# Case study: a nanobody on the N-terminal domain of an archaeal pilin

## The starting design and how it sits

The target was an archaeal type IV pilin N-terminal domain-containing protein from Methanomassiliicoccales; the sequence shown may be one domain of it. Type IV pilins are the subunits of thin surface filaments. The binder was a nanobody, a single antibody domain that meets its target mainly through three loops, CDR1, CDR2 and CDR3. Every structure and every change in binding described here was calculated by a model; none was measured in a laboratory.

Target sequence: MRSPDAEPTHVLLAAAAAIMALMAMSEFQPLEVESIESVGDDTSELTVMVQQCRACTGGFVLNISDGLGGEATAFCPSELLPAGAPAGTAAHIALRRSSEDPDFFIVSSLRLIDRK

Starting nanobody sequence: QVQLQESGGGLVQAGGSLRLSCAASGGVSRIKVVGWFRQAPGKEREFVAASFWRPDIAYYADSVRGRFTISRDNAKNTVYLEMNSLKPEDTAVYYCAAKISYIFDVDDEEEYNFWGQGTQVTVSS

Structure prediction before any mutation:
């Protein structure tokens, strides 16, 4: 009696590809850090306070603080932050240092935190 | 010390174009932002445009947005202000200024550490 679950090769390959994509996504999770000082050339995640948010070409420039004495300036593309952020808003962000200037940061993801 | 020298000013008819240059020397690795300010006779100096030195990020005053373009050539340590569709109210001395920090506002002249001597732009009707 033949198994009713003999799947076609392309279905098995699609499932394997989906599993490998999920495993690859987990391998590239950004490092969670506590301070801006710990952010390097690779993307790291942390919670910051937005001190200032100013419109510029293509997005916003943020002045941010980590609450540990660290402050920084970062570019946030407009698709991540279409309306800006009020001063005093907390955010969970993905940051890296710019290859063009290590004192300047690039935001690759951002989520505003509505906390009190 | 960082030194800035403006050039390219002059007389131009309304509707015309002009390109200003700001050449930087002395400690240019410290520069983070270059800004253009202008001062018309009897008025306070006002912000025109700013560019980050390395990242391609620019800011413009509302009065010049769409008409002026700031750009840079880091190989020549030079920032340019291309001014198109010039109007008589654009008549002013234009100053180049440099900041060594990103932290404060780009349009606040008090935050700029180094200043050029200015170049006159006159737009005739």
């Amino acid at each position: 009696m033949r198994s009713p679950d003999a799947e076609p090769t392309h279905v098995l390959l699609a499932a394997a590809a989906a599993i490998m994509a999920l495993m690859a996504m987990s391998e590239f999770q950004p490092l969670e850090v506590e301070s801006i000082e710990s952010v390097g050339d690779d993307t790291s995640e942390l919670t910051v306070m937005v001190q200032q948010c100013r419109a510029c070409t293509g997005g916003f420039v943020l002045n941010i603080s980590d609450g540990l004495g660290g402050e920084a300036t970062a570019f946030c593309p407009s698709e991540l932050l279409p309306a800006g952020a009020p001063a005093g808003t907390a955010a969970h962000i993905a940051l890296r240092r710019s290859s063009e200037d290590p004192d300047f940061f690039i935001v690759s993801s951002l989520r505003l935190i509505d906390r009190k | 010390q960082v030194q800035l020298q403006e050039s390219g000013g002059g007389l131009v008819q309304a509707g015309g174009s002009l390109r200003l240059s700001c050449a930087a020397s002395g400690g240019v690795s410290r520069i983070k932002v270059v800004g253009w300010f202008r001062q018309a006779p009897g008025k306070e100096r006002e912000f025109v445009a700013a560019s980050f030195w390395r990242p391609d990020i620019a800011y413009y005053a509302d009065s010049v947005r769409g008409r002026f373009t700031i750009s840079r050539d880091n190989a020549k340590n030079t920032v340019y202000l291309e001014m198109n569709s010039l109007k008589p109210e654009d008549t002013a001395v234009y100053y180049c200024a440099a900041k060594i920090s990103y932290i404060f506002d780009v349009d606040d002249e008090e935050e700029y550490n180094f200043w050029g001597q200015g170049t006159q732009v006159t737009v005739s009707s």

Residues are numbered sequentially along each chain, not by an antibody numbering scheme.

The modelled site on the target combined several characters. Strand residues Gln52 to Ala55 and Val61 to Asn63 lay near Thr73 and Phe75, while the loops supplied Cys56, Thr57, Ser98, Phe104 and an acidic group: Glu100, Asp101 and Asp103.

In the starting design, the binder's Lys32 in CDR1 formed salt bridges with the target's Asp101 and Asp103. In CDR2, binder Arg54 lay against Glu100 and Asp101, Phe52 and Ile57 covered nonpolar surface that included Val61 and Phe104, and Ala58 paired backbone to backbone with Thr57. In CDR3, binder Tyr102 reached Thr73 and the acidic loop, and binder Asp107 formed a salt bridge with the target's Arg54. Both chains have an arginine at position 54, so the text always says which is meant.

## The CDR2 edge beside Thr57

Step 1 joined two mutations, p.Ala58Thr in CDR2 and p.Glu109Pro in CDR3. Computed binding went up by a large margin, and the pair became the new baseline. Ala58 had met the target's Thr57 only through its backbone. Thr58 kept that pairing and added two hydrogen bonds to Thr57, one from its backbone and one from its side chain. Residue 109 had no steady contact with the target before or after. The polar side chain of threonine probably suited this edge, but the two mutations were not separated, so the gain belongs to the pair.

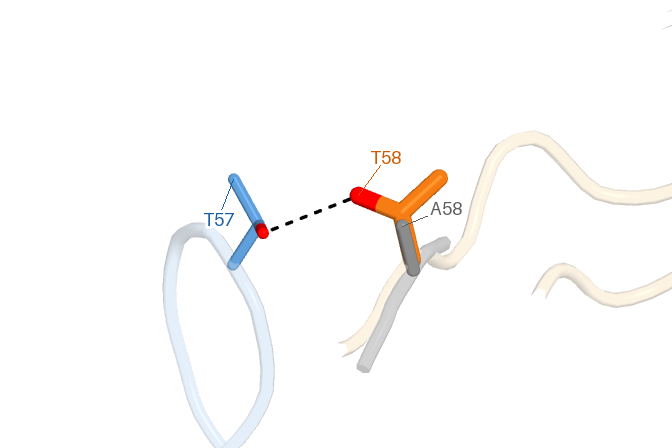
Close-up of p.Ala58Thr beside the target's Thr57, with the old side chain in gray, the new one in orange and the target's residue in blue. In every panel, a dashed line is a polar contact in that particular model; only those that persist from model to model count as bonds in the text.

Step 2 combined p.Thr58Leu in CDR2 with p.Phe104Tyr in CDR3. The double mutant was expected to be a weaker binder, and the baseline stayed as it was. Leu58 kept the backbone bonds to Thr57 but lost the one made by the side chain. Phe104 had rested on the target's Gln52, Cys53 and Arg54, whereas Tyr104 made only slight contact with Asn63. Binder Asp105 gained a hydrogen bond to Gln52 and a salt bridge with the target's Arg54, apparently not enough to compensate. Lost packing and a lost polar contact may both have counted; the step cannot apportion them.

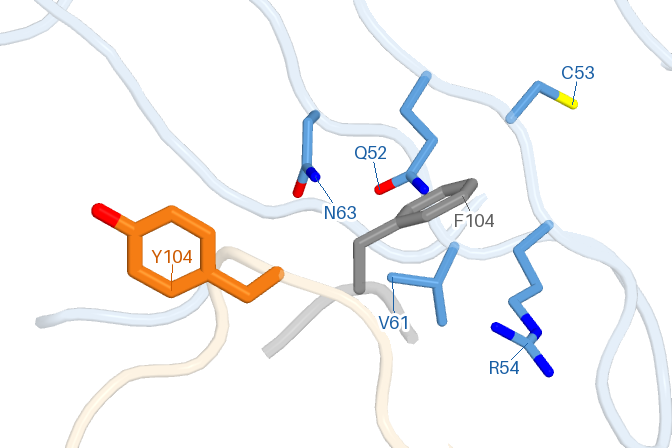
Close-up of p.Phe104Tyr with the target's Gln52, Cys53, Arg54, Val61 and Asn63.

## The CDR2 tip and the acidic loop

Step 3 was a single mutation at the tip of CDR2, p.Pro55Arg. Predicted affinity decreased sharply, and the mutation was not kept. Pro55 had sat against the target's Asp101 and Phe104. Arg55 kept the contact with Phe104, lost the one with Asp101 and formed a salt bridge with Glu100. On paper that looks like a fair exchange, so the contacts do not explain the size of the drop. A new salt bridge does not guarantee a better computed result.

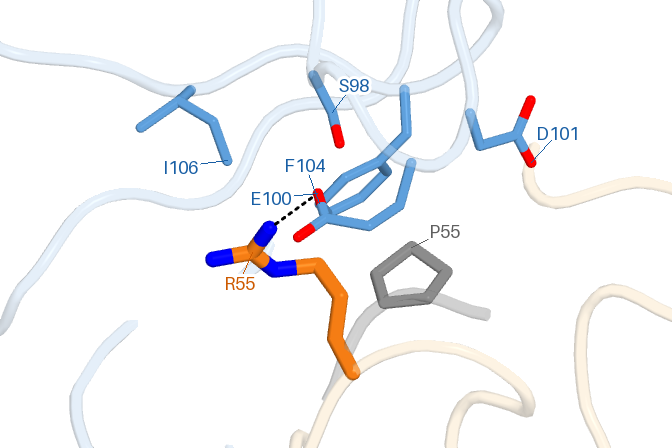
Close-up of p.Pro55Arg with the target's Ser98, Glu100, Asp101, Phe104 and Ile106.

Step 4 changed another CDR2 residue, p.Phe52Asn. Computed binding was essentially unchanged, and the baseline kept its phenylalanine. Phe52 had covered the target's Val61 and Phe104; the smaller, polar Asn52 only grazed Phe104. Elsewhere, binder Tyr59 gained contact with Val61, and Tyr102 gained a backbone hydrogen bond to Thr73, while binder Arg54 and Pro55 both lost contact with Asp101. The aromatic ring at position 52 seemed dispensable in this setting, perhaps because gains and losses elsewhere balanced out.

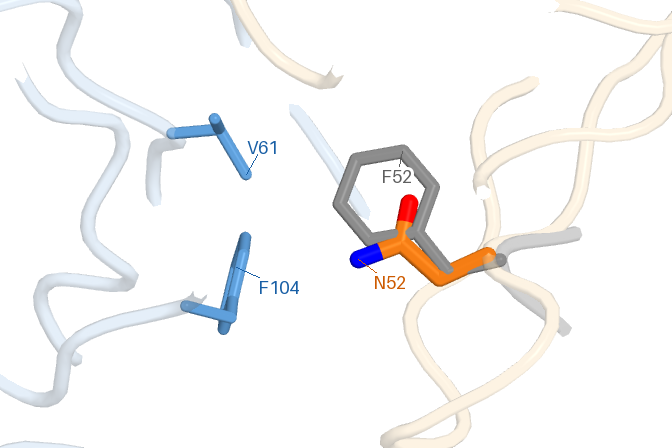
Close-up of p.Phe52Asn with the target's Val61 and Phe104.

Step 5 replaced the arginine at the CDR2 tip, p.Arg54Ser. The mutation was computed to be strongly unfavorable and was left behind. Binder Arg54 had lain along the target's Glu100 and Asp101. For Ser54 the model found no reliable placement, so its contacts cannot be read. Serine is short and uncharged, and it probably could not replace a long, positive side chain beside two acidic residues.

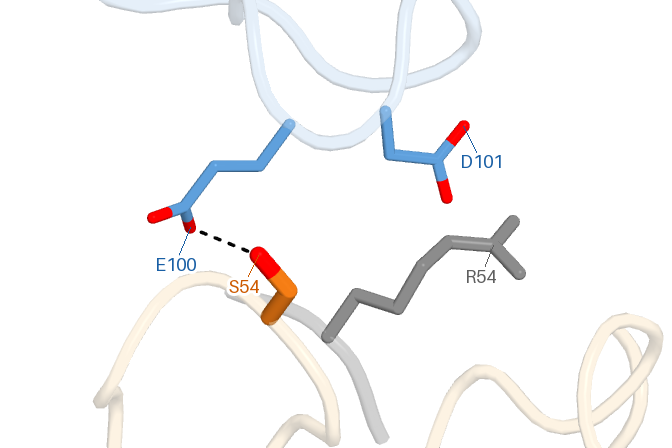
Close-up of p.Arg54Ser with the target's Glu100 and Asp101.

Step 6 altered both ends of this stretch of CDR2, with p.Arg54Thr and p.Thr58Gly. The design ranked far lower in the prediction, and the baseline did not move. Thr54 still touched the target's Glu100 but no longer Asp101. Gly58 held its backbone bonds to Thr57 but had no side chain to supply the third. Binder Phe52 gained contact with Thr73, and Tyr59 with Val61. The loss of positive charge at position 54 is a likely contributor, given the result with serine, but the share due to Gly58 is unknown.

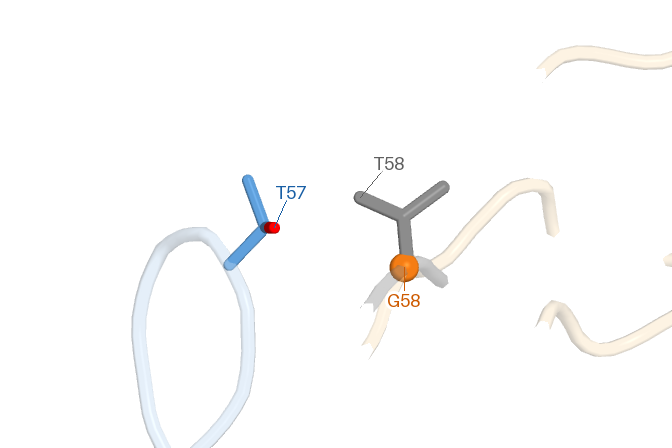
Close-up of p.Thr58Gly beside the target's Thr57.

## The middle of CDR3 over the strands

Step 7 returned to position 104 in CDR3 with a single mutation, p.Phe104Leu. Predicted affinity increased plainly, and Leu104 was carried forward in a new baseline. Phe104 had touched the target's Gln52, Cys53 and Arg54. Leu104 kept all three, added Val61, Leu62 and Asn63, and formed a backbone hydrogen bond to the target's Arg54. Next to it, binder Asp105 gained a hydrogen bond to Gln52. The likely reason is that leucine, nonpolar but smaller than phenylalanine, settled more fully against this mostly strand-built surface.

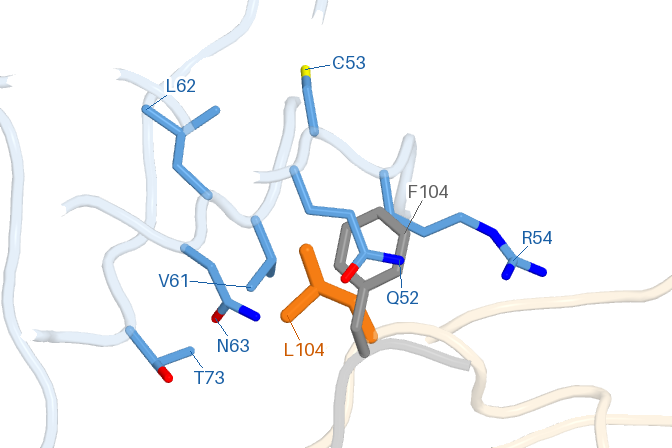
Close-up of p.Phe104Leu with the target's Gln52, Cys53, Arg54, Val61, Leu62, Asn63 and Thr73.

Step 8 brought three mutations together: p.Thr58Leu and p.Tyr59Ile in CDR2, and p.Asp105Met in CDR3. Computed binding went down, and none of them was kept. Leu58 again lacked the side-chain hydrogen bond to Thr57. Ile59 stayed on the target's Arg54 and Cys56 but left Ala55. Met105 packed against Gln52, where Asp105 had made a hydrogen bond. Leu104, itself unchanged, lost its contacts with Cys53 and the target's Arg54, including the backbone bond. All three new side chains were nonpolar, and the polar contacts they gave up may have mattered, though no single mutation can be blamed.

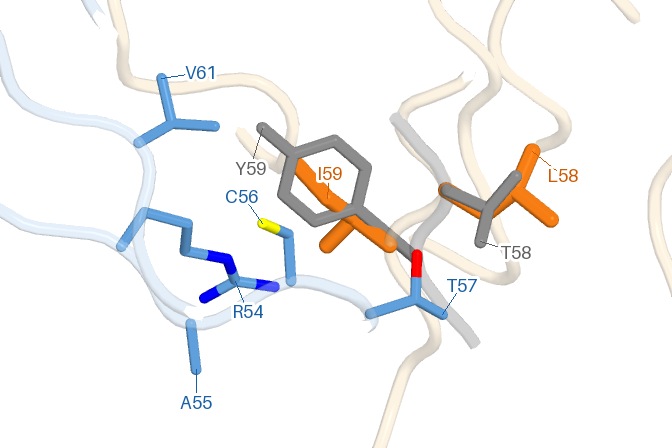
Close-up of p.Tyr59Ile and p.Thr58Leu with the target's Arg54, Ala55, Cys56, Thr57 and Val61.

## Charged partners on both loops

Step 9 placed tyrosine at two charged positions, p.Arg54Tyr in CDR2 and p.Asp107Tyr in CDR3. The pair was expected to be a much weaker binder, and the baseline stood. In the baseline, binder Arg54 formed a salt bridge with the target's Asp101, and binder Asp107 formed one with the target's Arg54. Tyr54 made hydrogen bonds to Ser98 and Glu100 and touched Asp101 and Phe104 as well, while Tyr107 merely packed on the target's Arg54. Thr58 also lost its backbone-to-backbone pairing with Thr57. The new contacts were numerous, but two salt bridges had gone, which plausibly outweighed them.

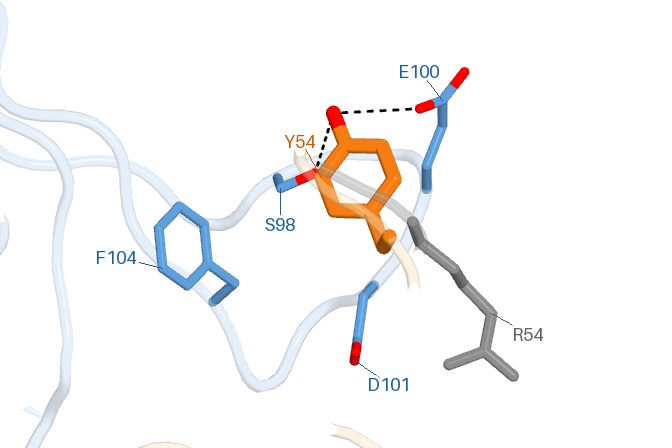
Close-up of p.Arg54Tyr with the target's Ser98, Glu100, Asp101 and Phe104.

Step 10 paired p.Arg54His with p.Thr58Ile, both in CDR2. This version ranked lower in the computed comparison and was set aside. His54 still touched the target's Asp101, but it lost Glu100 and the salt bridge. Ile58 had no steady contact at all, so the whole set of hydrogen bonds to Thr57 disappeared. Isoleucine's side chain cannot form hydrogen bonds, which may have hurt at this edge, but the effect of histidine was not isolated.

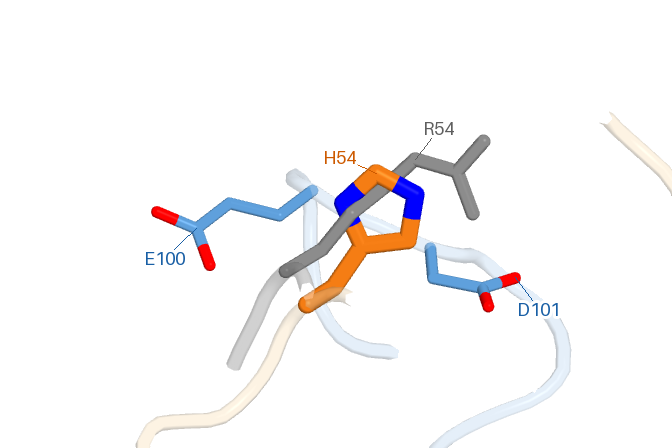
Close-up of p.Arg54His with the target's Glu100 and Asp101.

## Tyr59, Leu104 and the neighbouring CDR3 residue

Step 11 joined p.Tyr59Asn in CDR2 to p.Leu104Val in CDR3. Predicted affinity decreased by a large amount, and the baseline was retained. Tyr59 had lain across the target's Arg54, Ala55 and Cys56. Asn59 kept Cys56 and used its side chain to bond with the backbone of Ala55. Val104 held on to Gln52, Arg54 and Asn63 but lost Cys53, Val61, Leu62 and the backbone bond to Arg54. Both new side chains were smaller and probably covered less of the target; which loss cost more is unresolved.

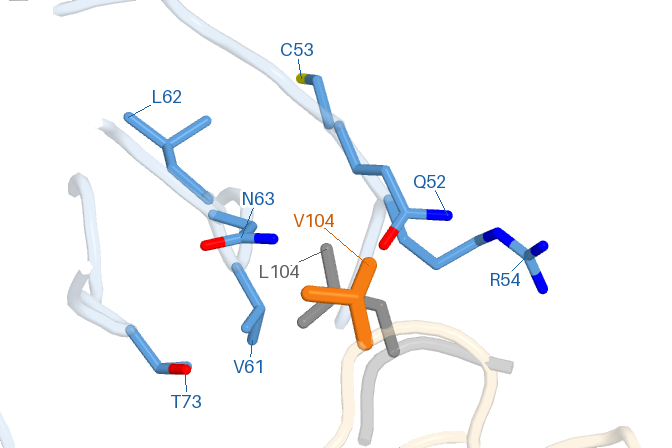
Close-up of p.Leu104Val with the target's Gln52, Cys53, Arg54, Val61, Leu62, Asn63 and Thr73.

Step 12 was the single CDR3 mutation p.Ile103Ser. It was computed to be unfavorable, and Ile103 remained. Neither isoleucine nor serine had a steady contact with the target here, and the only listed change was that binder Val106 gained contact with the target's Arg54. The contacts therefore leave the drop unexplained.

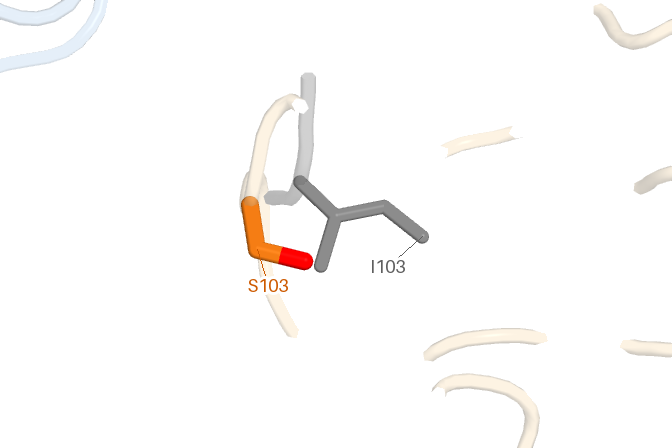
Close-up of p.Ile103Ser, where no target residue is close enough to be drawn.

## CDR1 and the core of CDR2

Step 13 combined p.Lys32Asp in CDR1 with p.Ile57Asn and p.Thr58Pro in CDR2. Computed binding went down steeply, and the baseline was unchanged. Lys32 had formed salt bridges with the target's Asp101 and Asp103, Ile57 had packed on Cys56, Phe75 and Phe104, and Thr58 had bonded to Thr57. The model could not place any of the three replacements reliably. Putting a negative charge where a positive one had faced two aspartates is a likely source of trouble, but the three effects cannot be separated.

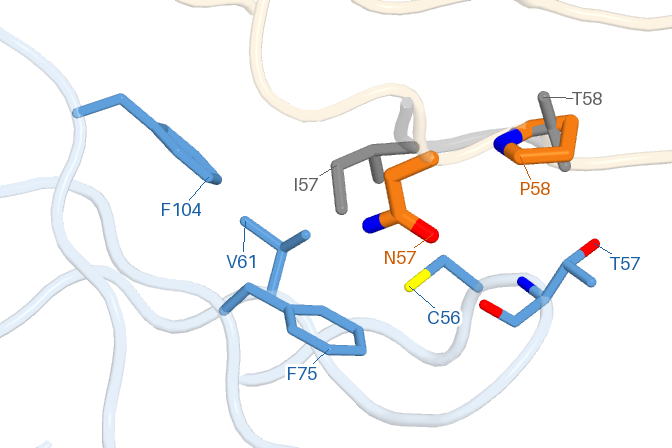
Close-up of p.Ile57Asn and p.Thr58Pro, laid onto the earlier design's pose, with the target's Cys56, Thr57, Val61, Phe75 and Phe104.

Step 14 changed a different CDR1 residue, p.Val28Thr. The prediction showed no meaningful difference, and valine stayed. Neither side chain had a steady contact with the target, which fits the flat result.

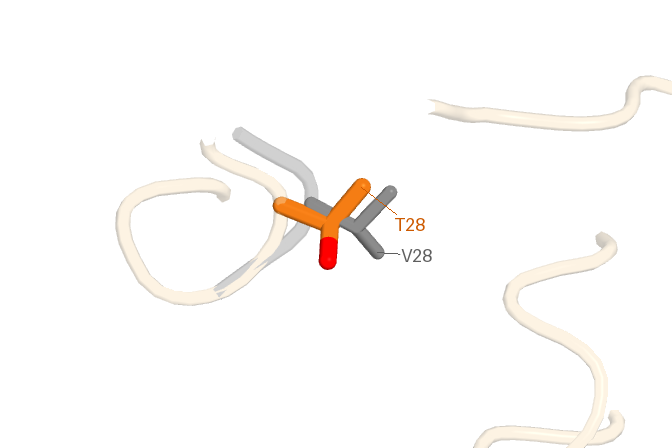
Close-up of p.Val28Thr, where no target residue is close enough to be drawn.

Step 15 trimmed the CDR2 core with p.Ile57Val. The mutant was expected to be a stronger binder, by a plain margin, and became the new baseline. Val57 kept its packing on the target's Cys56 and Phe104 but lost Phe75, while binder Pro55 regained contact with Asp101. Valine preserved the nonpolar character of the position, but these modest shifts do not clearly explain the gain.

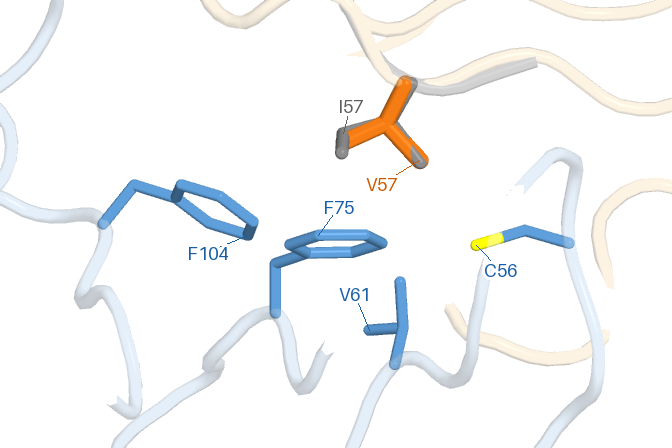
Close-up of p.Ile57Val with the target's Cys56, Val61, Phe75 and Phe104.

## The polar arm of CDR3 and the loop margins

Step 16 made two CDR3 mutations, p.Tyr102Gly and p.Asp105Ile. Predicted affinity fell heavily, and both were dropped. Tyr102 had packed on the target's Thr73, Asp101, Asp103 and Phe104 and hydrogen-bonded to Asp101. Asp105 had bonded to Gln52 and formed a salt bridge with the target's Arg54. Neither replacement was placed reliably. Glycine has no side chain to fill tyrosine's place, and isoleucine has no charge to offer arginine, so either loss could have contributed.

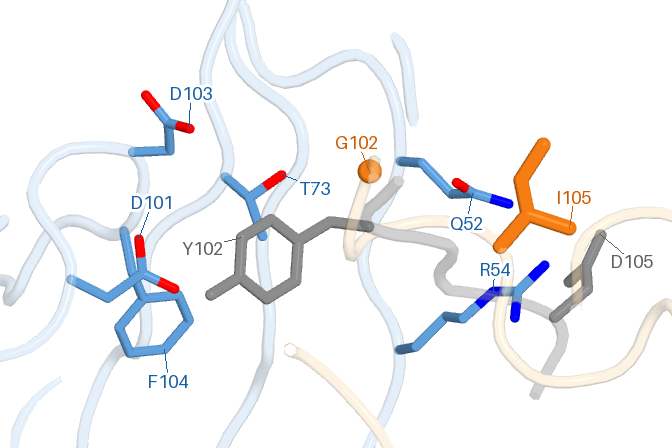
Close-up of p.Tyr102Gly and p.Asp105Ile with the target's Gln52, Arg54, Thr73, Asp101, Asp103 and Phe104.

Step 17 united p.Phe52Asn in CDR2 with p.Lys99Met and p.Ile103Ser in CDR3. The triple mutant ranked higher in the prediction, by a plain margin, and was carried forward. Asn52 again only skimmed the target's Phe104, and residues 99 and 103 had no steady contact before or after. Elsewhere, the side chain of binder Arg54 gained a hydrogen bond to the backbone of Glu100, and Val57 regained Phe75. Alone, on earlier baselines, p.Phe52Asn had been neutral and p.Ile103Ser unfavorable, while p.Lys99Met was never examined separately. The gain belongs to the combination, and its cause remains open.

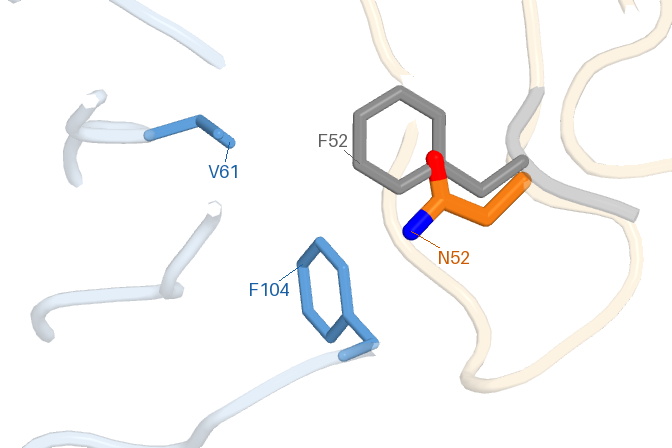
Close-up of p.Phe52Asn with the target's Val61 and Phe104.

## The assembled interface

The design from step 17 was the best overall, and it was computed to bind far more strongly than the starting design. It carried Asn52, Val57, Thr58, Met99, Ser103, Leu104 and Pro109.

Final nanobody sequence: QVQLQESGGGLVQAGGSLRLSCAASGGVSRIKVVGWFRQAPGKEREFVAASNWRPDVTYYADSVRGRFTISRDNAKNTVYLEMNSLKPEDTAVYYCAAMISYSLDVDDPEEYNFWGQGTQVTVSS

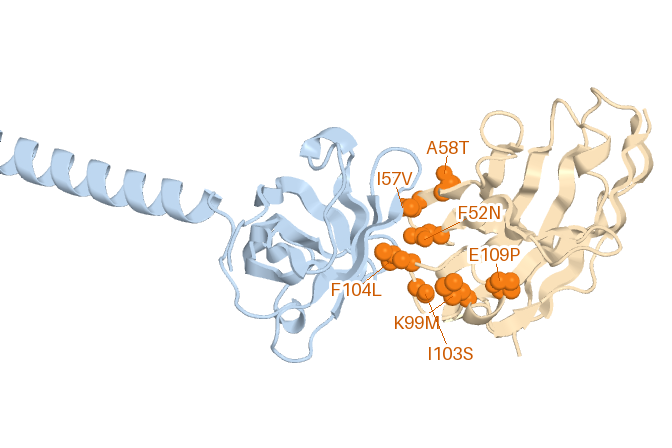
The whole final complex, with the target in pale blue, the binder in pale orange and the side chains that differ from the start as orange spheres.

## What this target wants from a binder

The predictions favor positive charge facing the target's acidic loop. Arginine at binder position 54 was the clearest case: serine alone caused a large predicted loss, and threonine, tyrosine and histidine all appeared in weaker designs, though each with a second mutation. Lys32 probably plays a similar part, but its reversal to aspartate was seen only in a triple mutant. More positive charge is not automatically better, since arginine at position 55 was strongly unfavorable where proline served well.

Over the strands, the predictions favor a nonpolar side chain of the right size at position 104. Leucine improved on phenylalanine by itself; tyrosine and valine fared worse, but in company. Position 57 favored valine over isoleucine, and polar asparagine there appeared only in a much weaker triple mutant.

Beside Thr57, threonine at position 58 is the best supported choice. Leucine, glycine, isoleucine and proline all came with predicted losses, always alongside other mutations. Tyr59, Tyr102, Asp105 and Asp107 also look worth keeping, the two aspartates as partners for the target's Arg54 and Gln52, but the evidence for each comes from combined changes.

Finally, positions with little or no contact deserve caution. Residue 28 tolerated a change and residue 52 did so alone, yet residue 103 mattered without touching the target, and its serine was unfavorable alone but part of a favorable trio. The predictions favor protecting the charged and closely packed positions first, then testing the margins both singly and together.